# Side-chain replacements in an antibody Fv against a DUF559 protein

The target was a DUF559 domain-containing protein from Sphingomonadaceae.

Target sequence (residues cited without a prefix): MPTIRPTNPHARTLRREATDAERALWARVRNRQVDGHKIRFQATLGPYVVDFLCAGKGLAIELDGSQHGEEADRTRTAWLEGQGYRVVRFSNVDVLQNLDGVLEAIRHQLAALPDVHDSPSPNPLPQAGEGF

Starting Fv (heavy chain H: and light chain L:, each numbered sequentially): VH: EVQLVQSGAEVKKPGSSVKVSCKASGGSFSRSAFSWVRQAPGQGLEWMGVIKAIMGDTNYAQKFQGRVTITADESTSTAYMELSSLRSEDTAVYYCARIEIVDKRIKPHYWGQGTLVTVSS VL: NFMLTQPHSVSESPGKTVTISCTRSSGSIGRYFVQWYQQRPGSAPTTVIYENSKRPSGVPDRFSGSIDSSSNSASLTISGLKTEDEADYYCQSNDVNLDVEVFGGGTKLTVL

This is the structural model for those sequences.
């Protein structure tokens, strides 16, 4: 079994599908198209680059094309959640074949999440923190 | 294997514009961000802005908003920074830095050699 | 926006250890990773630490990085100082809400 670096023809196809899925979703989420929310592409959070981020809602949106690296995925998700982000995942196939369903799921998540404040004024609460 | 080569030094008059190029080789150009950082003589590093090459989206430092334009051309693997309405205080070495994204993680910044831009009458 | 504050200069003798601090003015230092760059006179910066404590290939293990949440700071530590370590050192971090890179003011390391 002398193969050290086997050629994987499916890896090129998976990369093209990932790029196409990213472009398809970006075309629909950019410029505040999803209920006025600002969504960023390839946002850097610590060592990670999340595919799409709504910082105002603390929502990280990940596009996954394969199951390899599942241990790394769990570490990444735990880190992001530990920073206060909710992480949702969609397959690249779902994005390419059911983009409207993906967008509806994203809209639902954004509607359910509280705003992450840069509030201009604090709430007048005396104890549990400043009301951001 | 990864290289960044910037265009040569320039001497400019106040009020003009400069466009510095940053040619990348190796790795995936479209999977890179390109950051632009300047350094005036005897001063520290000052971030100007970034472009994410795959979609061309940019973010600029507030100080340079309205004067800086950063672009990327995948066909030539080249990022560009253009600074307009030059003043003498824009005299600096301008660096590009490549931030390659592999498996949704950033790699360390790889810095170009720098481009000296001198603005004088 | 936030600031990263470094001492203007530090010095130490060859063979000794020096630590350069980098204090973040707002937001948690632990939420955004810190990078360290070395810049020798007349040269472009090079990365010596990324992700708080990782070394790129080719950087000696006498360079180390750490963070301290209680002081909201990062540190670059160089042990076994050599004369070639004499350089300017910059810390850098980000704020994802602004997608902005912020550099510390730089620290001149002199090896006496």
């Amino acid at each position: 079994m002398p193969t050290i670096r086997p050629t994987n023809p499916h890896a090129r196809t998976l990369r093209r599908e990932a790029t196409d899925a990213e472009r398809a979703l970006w075309a629909r989420v950019r410029n505040r198209q999803v209920d006025g929310h600002k969504i960023r592409f390839q946002a850097t959070l610590g060592p990670y680059v999340v595919d799409f981020l709504c910082a105002g809602k603390g929502l990280a949106i990940e596009l996954d094309g394969s199951q390899h690296g599942e241990e790394a995925d769990r570490t990444r998700t735990a880190w992001l959640e530990g920073q206060g982000y909710r992480v949702v995942r969609f397959s690249n196939v779902d994005v390419l074949q059911n983009l409207d369903g993906v967008l509806e799921a994203i809209r639902h998540q954004l509607a359910a999440l509280p705003d992450v404040h840069d509030s201009p004024s604090p709430n007048p609460l005396p104890q549990a923190g400043e009301g951001f | 294997e990864v290289q960044l080569v910037q265009s040569g030094a320039e001497v400019k008059k106040p009020g003009s514009s400069v466009k510095v190029s940053c040619k990348a080789s190796g790795g995936s150009f479209s999977r890179s961000a390109f950051s632009w950082v300047r350094q005036a003589p005897g001063q520290g590093l000052e971030w100007m802005g970034v472009i994410k090459a795959i979609m061309g989206d940019t973010n600029y430092a507030q100080k340079f908003q309205g004067r800086v334009t950063i672009t990327a051309d995948e066909s030539t693997s080249t990022a560009y920074m253009e600074l307009s309405s030059l003043r003498s205080e824009d005299t600096a070495v301008y660096y590009c830095a490549r931030i390659e994204i592999v498996d949704k993680r950033i790699k360390p910044h790889y810095w170009g050699q720098g481009t000296l831009v001198t603005v004088s009458s | 926006n936030f600031m990263l504050t470094q001492p203007h200069s530090v010095s130490e003798s060859p063979g000794k250890t020096v630590t350069i601090s980098c204090t973040r003015s707002s937001g948690s230092i632990g939420r955004y990773f810190v990078q360290w760059y070395q810049q020798r006179p007349g040269s472009a910066p090079t990365t010596v630490i990324y992700e708080n404590s990782k070394r790129p290939s080719g950087v000696p293990d006498r360079f180390s990085g750490s963070i301290d949440s209680s002081s909201n700071s990062a540190s670059l530590t160089i042990s076994g100082l050599k004369t070639e370590d004499e350089a300017d050192y910059y810390c850098q971090s980000n704020d994802v809400n602004l997608d902005v890179e912020v550099f510390g003011g730089g620290t001149k390391l002199t090896v006496l």

All structures and outcomes here were computed predictions, and none came from an assay.

## Trial 1: H:Arg105Val

With H:Arg105Val, predicted binding deteriorated versus the starting design. The CDR-H3 arginine had grazed Pro47, Tyr48 and Val49, whereas valine brushed only Pro47. The pose shifted, bringing H:Ile106 and L:Leu98 against the target but costing the packing of L:Val96 on Leu45 and the backbone hydrogen bond from L:Asn97 to Arg40. This rearrangement may have mattered more than the faint local contacts. Arginine was retained.

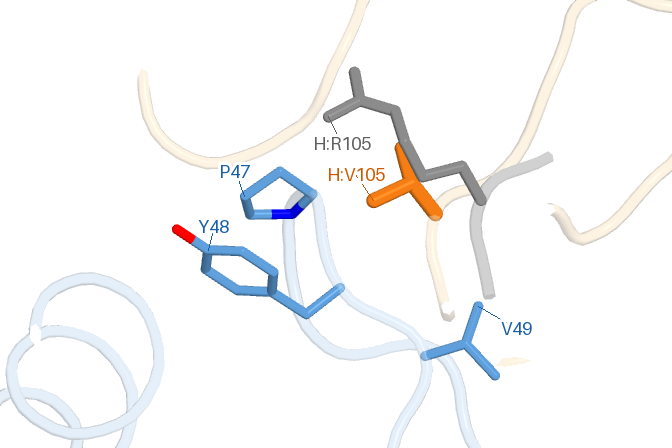
H:Arg105Val beside Pro47, Tyr48 and Val49, with the old side chain gray, the new one orange and target residues blue. Here and below, any dashes link polar atoms that lie close in one sampled model; the text goes by what most predictions agree on, which may be fewer bonds.

## Trial 2: H:Lys52His

When H:Lys52His was put into CDR-H2, predicted affinity held. Lysine had hydrogen-bonded to the backbones of Phe41 and Gln42. In a shifted pose, histidine lost the bond to Phe41 but still bonded to and rested against Gln42, which apparently sufficed. The replacement was not kept.

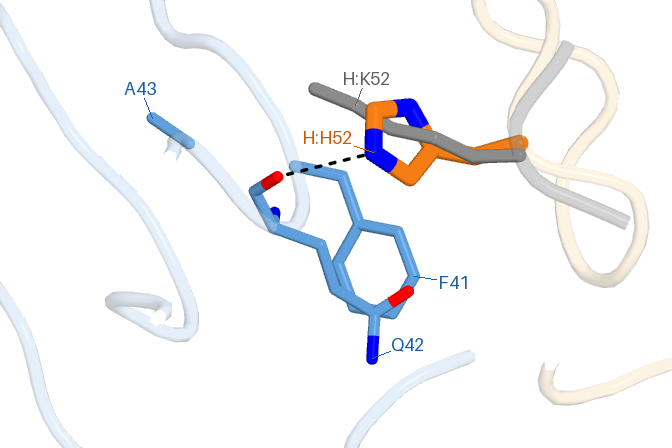
H:Lys52His with target residues Phe41, Gln42 and Ala43.

## Trial 3: H:Lys52Phe/H:Ile106Leu/L:Gly30Tyr

The computed verdict on H:Lys52Phe/H:Ile106Leu/L:Gly30Tyr was essentially unchanged binding. H:Phe52 lay against Gln42 without the lysine's hydrogen bonds, H:Leu106 turned glancing contacts with Thr44 and Val49 into packing, and L:Tyr30 found no steady partner. The pose moved, and L:Asp99 formed a salt bridge with Arg40. Gains and losses may have cancelled, and the starting design stood.

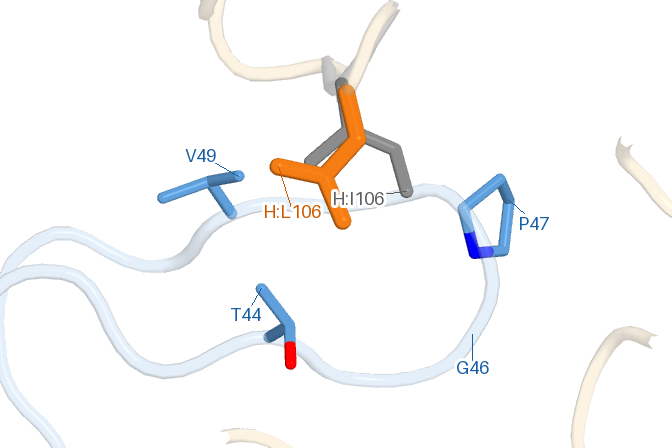
H:Ile106Leu with target residues Thr44, Gly46, Pro47 and Val49.

## Trial 4: H:Lys104Met

Relative to the starting design, H:Lys104Met was predicted to disfavor complex formation strongly. This CDR-H3 lysine had paired backbone to backbone with Val49, formed salt bridges with Asp51 and Asp64, hydrogen-bonded to the Leu63 backbone and leaned on Arg76. The methionine variant could not be placed reliably and was dropped. Methionine is similarly long but uncharged, so the loss of an ammonium group at an acidic site was the likely cause.

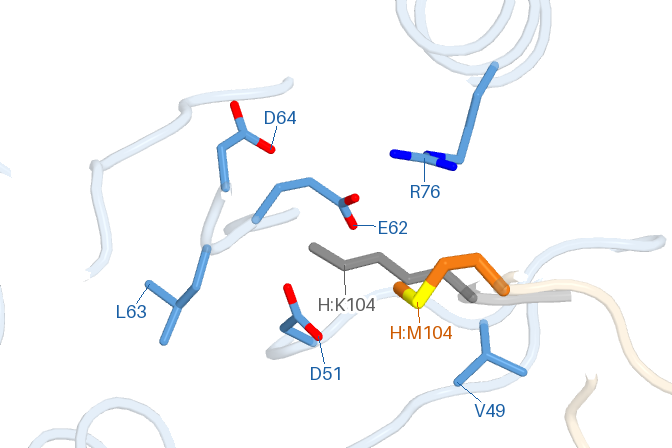
H:Lys104Met with target residues Val49, Asp51, Glu62, Leu63, Asp64 and Arg76.

## Trial 5: H:Met55Val

With H:Met55Val, modelled binding improved over the starting design. Methionine had lain against Glu22, Arg23 and Trp26 of a target helix and against Phe41, and valine kept all but Glu22. As the pose adjusted, H:Lys52 gained packing with Phe41, and H:Ile54 with Thr19. The compact hydrophobic side chain may have let CDR-H2 settle more closely. This became the best design so far.

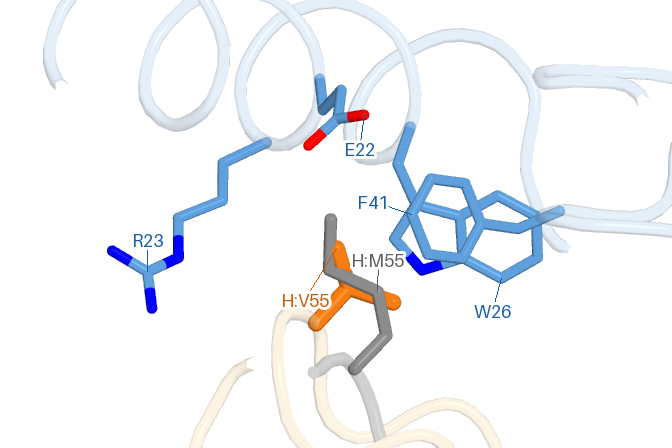
H:Met55Val with target residues Glu22, Arg23, Trp26 and Phe41.

## Trial 6: L:Phe33Ala

When L:Phe33Ala was introduced into CDR-L1, predicted affinity rose. The ring had covered Gly46 and Pro47, whereas alanine scarcely reached Gly46. In the shifted pose, L:Glu51 met Pro47, the H:Lys104 backbone bonded to Arg76, and L:Arg31 traded a hydrogen bond to Gln83 for one to Tyr85, although H:Ile106 lost its packing with Thr44. The ring had perhaps obstructed a better fit around this target loop. Alanine was carried forward.

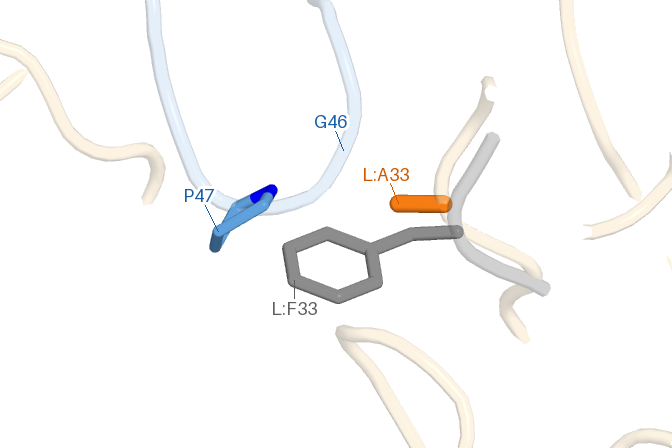
L:Phe33Ala with target residues Gly46 and Pro47.

## Trial 7: L:Tyr32Phe

The prediction for L:Tyr32Phe was unchanged binding. Tyrosine had rested on Leu45, while phenylalanine only skimmed Thr44, Leu45 and Gly46. Neither the hydroxyl nor the closer packing seemed essential, but tyrosine stayed.

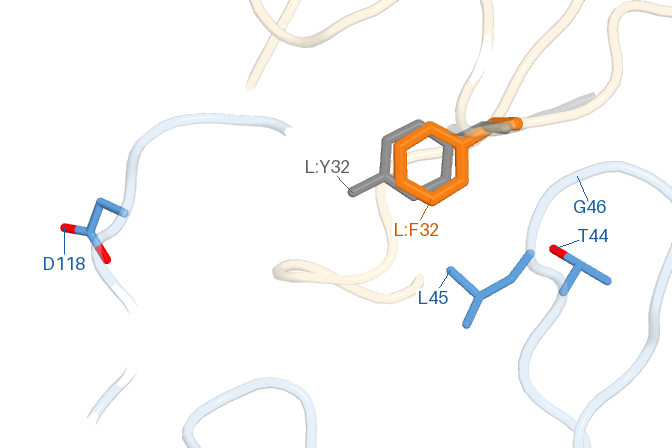
L:Tyr32Phe with target residues Thr44, Leu45, Gly46 and Asp118.

## Trial 8: H:Lys52His

Relative to the best design so far, which now carried H:Val55 and L:Ala33, H:Lys52His seemed to leave modelled complex formation unaffected. Histidine kept the packing with Phe41, gave up the bond to its backbone, and both touched and hydrogen-bonded to Gln42. Elsewhere, H:Arg31 gained a bond to Thr19, while H:Ile54 parted from Thr19 and L:Arg31 from Tyr85. The exchange again looked even, and lysine remained.

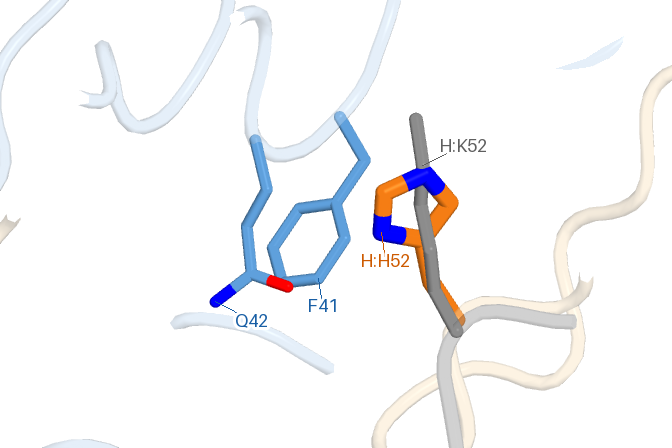
H:Lys52His with target residues Phe41 and Gln42.

## Trial 9: L:Arg31Lys

With L:Arg31Lys, predicted binding held steady versus the best design so far. Arginine's hydrogen bonds to Tyr85 and the Gln83 backbone gave way to packing against Leu45 and Tyr85. The main-chain bond to Gly46 survived, which may explain the tolerance. Elsewhere, gains such as the L:Asp99 salt bridge to Arg40 came with a close approach of like charges, H:Lys104 and Arg76. The replacement was set aside.

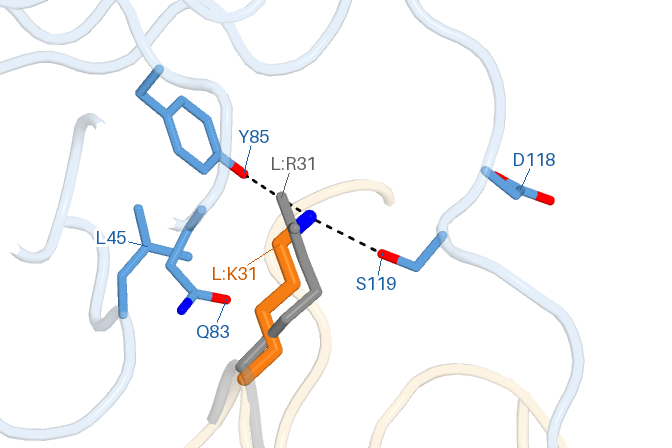
L:Arg31Lys with target residues Leu45, Gln83, Tyr85, Asp118 and Ser119.

## Trial 10: H:Arg31Lys

When H:Arg31Lys was placed in CDR-H1, computed affinity held. Arginine had formed a salt bridge with Glu22, whereas lysine, in an altered pose, merely brushed Thr19. The bridge apparently contributed little, as is common when water competes for charged groups. Arginine was kept.

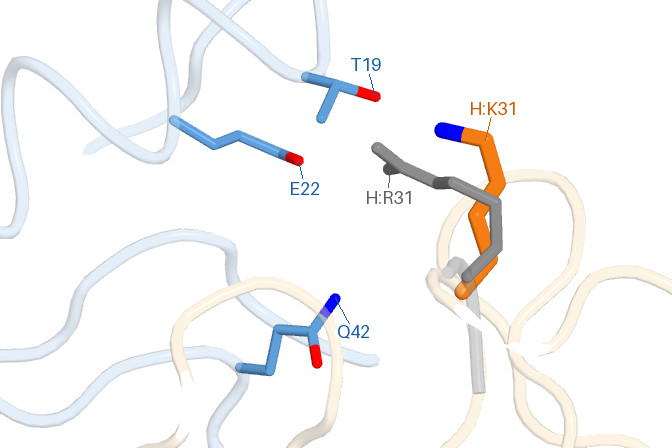
H:Arg31Lys with target residues Thr19, Glu22 and Gln42.

## Trial 11: H:Lys52Val

The modelled verdict on H:Lys52Val was unchanged binding. Valine preserved the packing against Phe41 but could not bond to its backbone. H:Arg31 gained a hydrogen bond to Thr19, and Arg40 exchanged its bond to the L:Asn97 backbone for a salt bridge with L:Asp99. Like histidine and phenylalanine, valine suggested that this position needed no positive charge. It was not adopted.

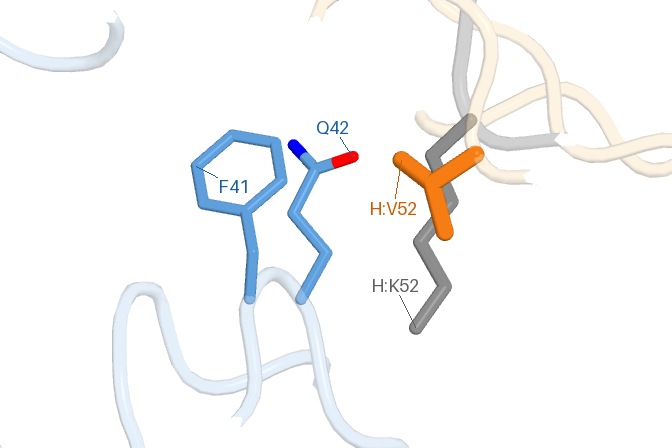
H:Lys52Val with target residues Phe41 and Gln42.

## Trial 12: L:Ser26Asp/L:Ser28Asp/L:Asn97Pro

Relative to the best design so far, L:Ser26Asp/L:Ser28Asp/L:Asn97Pro left predicted complex formation about the same. L:Asp26, like the serine, had no stable contact, and L:Asp28 grazed Asn123 and Leu125 instead of Ser119. L:Pro97 retained the backbone bond to Arg40, which evidently did not require asparagine. The pose shifted, with H:Lys52 gaining a bond to the Gln42 backbone and L:Val96 losing Leu53. None of these replacements was carried forward.

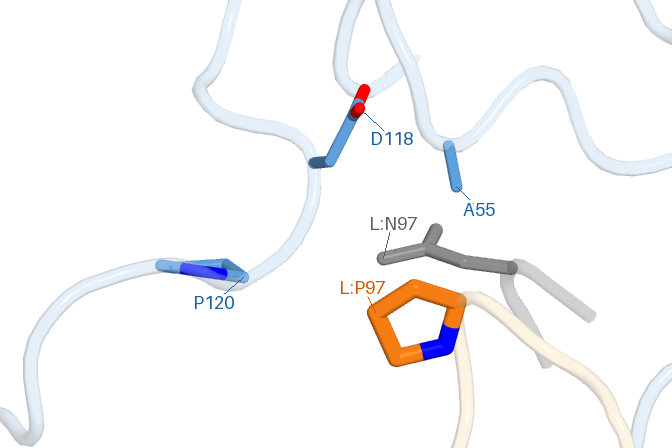
L:Asn97Pro with target residues Ala55, Asp118 and Pro120.

## Trial 13: H:Ile54Leu/L:Asn97Phe/L:Leu98Ser

With H:Ile54Leu/L:Asn97Phe/L:Leu98Ser, predicted binding improved over the best design so far. H:Leu54 kept the isoleucine's contacts with Thr19 and Phe41 and its backbone bond to Arg23, and added packing along Glu22 and Arg23. L:Phe97 lost the backbone bond to Arg40 but spread over Ala55, Val116, His117 and Asp118. L:Ser98, like leucine, hardly touched Arg40.

Elsewhere, H:Lys52 bonded to the Gln42 backbone, L:Val96 reached Ala55 and L:Asp99 paired with Arg40. Broader packing plausibly explained the gain, although no single replacement could be credited. All three were kept.

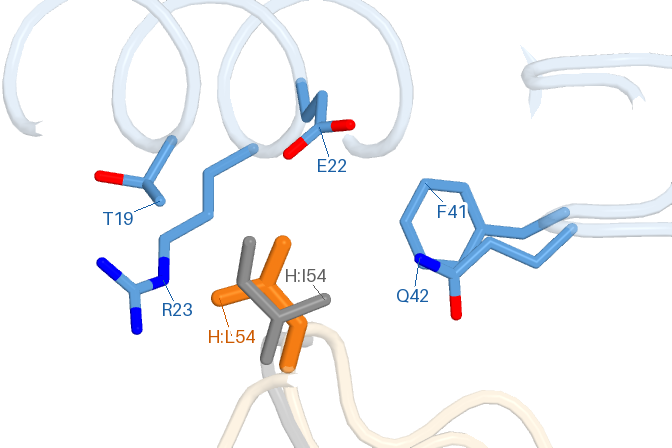
H:Ile54Leu with target residues Thr19, Glu22, Arg23, Phe41 and Gln42.

## Trial 14: L:Phe97Leu

When L:Phe97Leu was put into CDR-L3, expected affinity held. Leucine stayed against Ala55 and Asp118 but no longer covered Val116 and His117. H:Val55 and H:Asp57 gained contacts, L:Asn94 and L:Val96 lost some, and L:Asp95 moved away from the like charge of Asp118. An aromatic ring thus seemed dispensable, though these adjustments may have compensated for it. Phenylalanine remained.

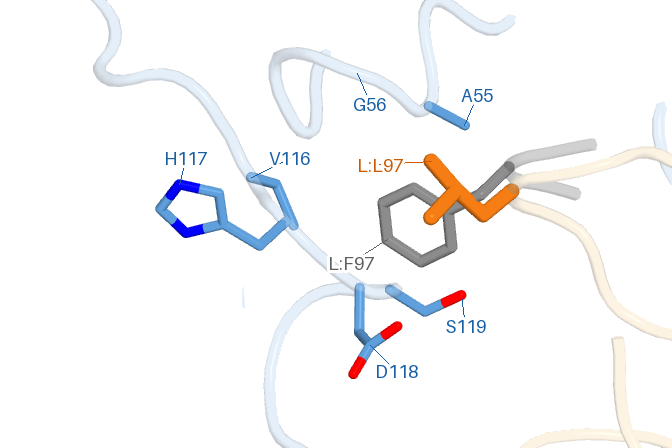
L:Phe97Leu with target residues Ala55, Val116, His117 and Asp118.

## Trial 15: L:Ser26Tyr

The computed verdict on L:Ser26Tyr was unchanged binding. Serine by now touched Pro120. Tyrosine extended the packing to Asp118 and Ser119 and hydrogen-bonded to the Asp118 backbone, while H:Arg105 lost its contact with Pro47. The added contacts may have been offset, or worth little on a possibly mobile terminal segment. Serine was retained.

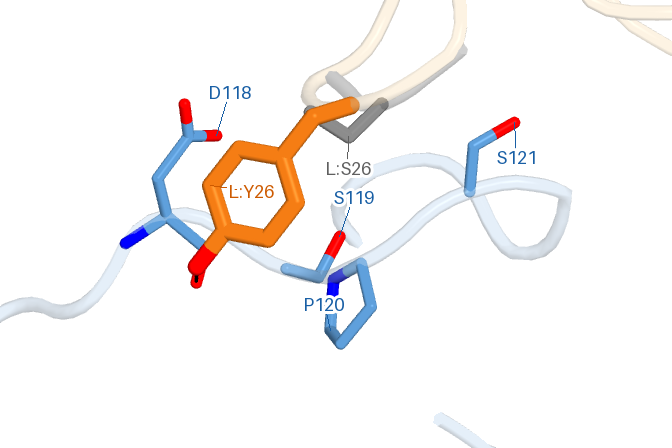
L:Ser26Tyr with target residues Asp118, Ser119, Pro120 and Ser121.

## Trial 16: L:Glu101Tyr

Relative to the best design so far, L:Glu101Tyr appeared to leave predicted complex formation unaffected. Glutamate had made no lasting contact and tyrosine only just reached Thr44, so the position was probably peripheral. A new backbone bond from L:Phe97 to Arg40 brought no evident benefit, and the replacement was not kept.

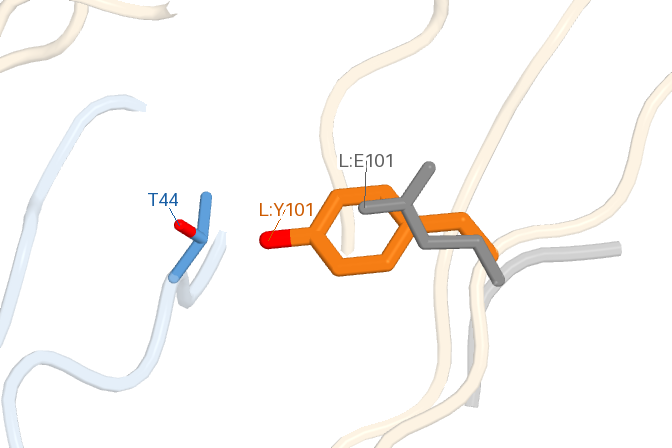
L:Glu101Tyr with target residue Thr44.

## The resulting design

The best design overall came from trial 13 and carried H:Ile54Leu/H:Met55Val/L:Phe33Ala/L:Asn97Phe/L:Leu98Ser. It was predicted to bind far better than the starting Fv, with a confidently modelled interface.

Final sequence: VH: EVQLVQSGAEVKKPGSSVKVSCKASGGSFSRSAFSWVRQAPGQGLEWMGVIKALVGDTNYAQKFQGRVTITADESTSTAYMELSSLRSEDTAVYYCARIEIVDKRIKPHYWGQGTLVTVSS VL: NFMLTQPHSVSESPGKTVTISCTRSSGSIGRYAVQWYQQRPGSAPTTVIYENSKRPSGVPDRFSGSIDSSSNSASLTISGLKTEDEADYYCQSNDVFSDVEVFGGGTKLTVL

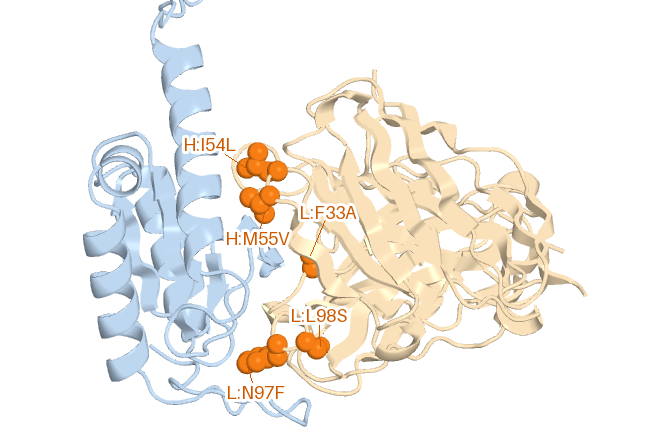
The whole final complex, with the target pale blue, the binder pale orange and side chains that differ from the start as orange spheres.

## What the target wanted from a binder

Most clearly, the predictions favored keeping H:Lys104, with its charge beside Asp51 and its backbone paired with Val49. Methionine there was the costliest replacement, and valine in place of the neighboring H:Arg105 was also one to avoid.

Around this anchor, they favored hydrophobic side chains of suitable size. Compact H:Val55 suited the surface formed by Arg23, Trp26 and Phe41, and small L:Ala33 suited the Gly46–Pro47 loop. At both positions a larger residue touched more of the target yet fared worse. H:Leu54 against the helix and L:Phe97 over Ala55 and Asp118 were favored as a set with L:Ser98, and leucine served about as well as that phenylalanine.

The predictions were largely indifferent to the replacements tried at H:Lys52 and to conservative changes at H:Arg31, L:Arg31 and L:Tyr32, and they did not reward tyrosines at the rim. They favored a binder that preserved the charged CDR-H3 anchor and avoided excess bulk where CDR-H2 and CDR-L1 met the target.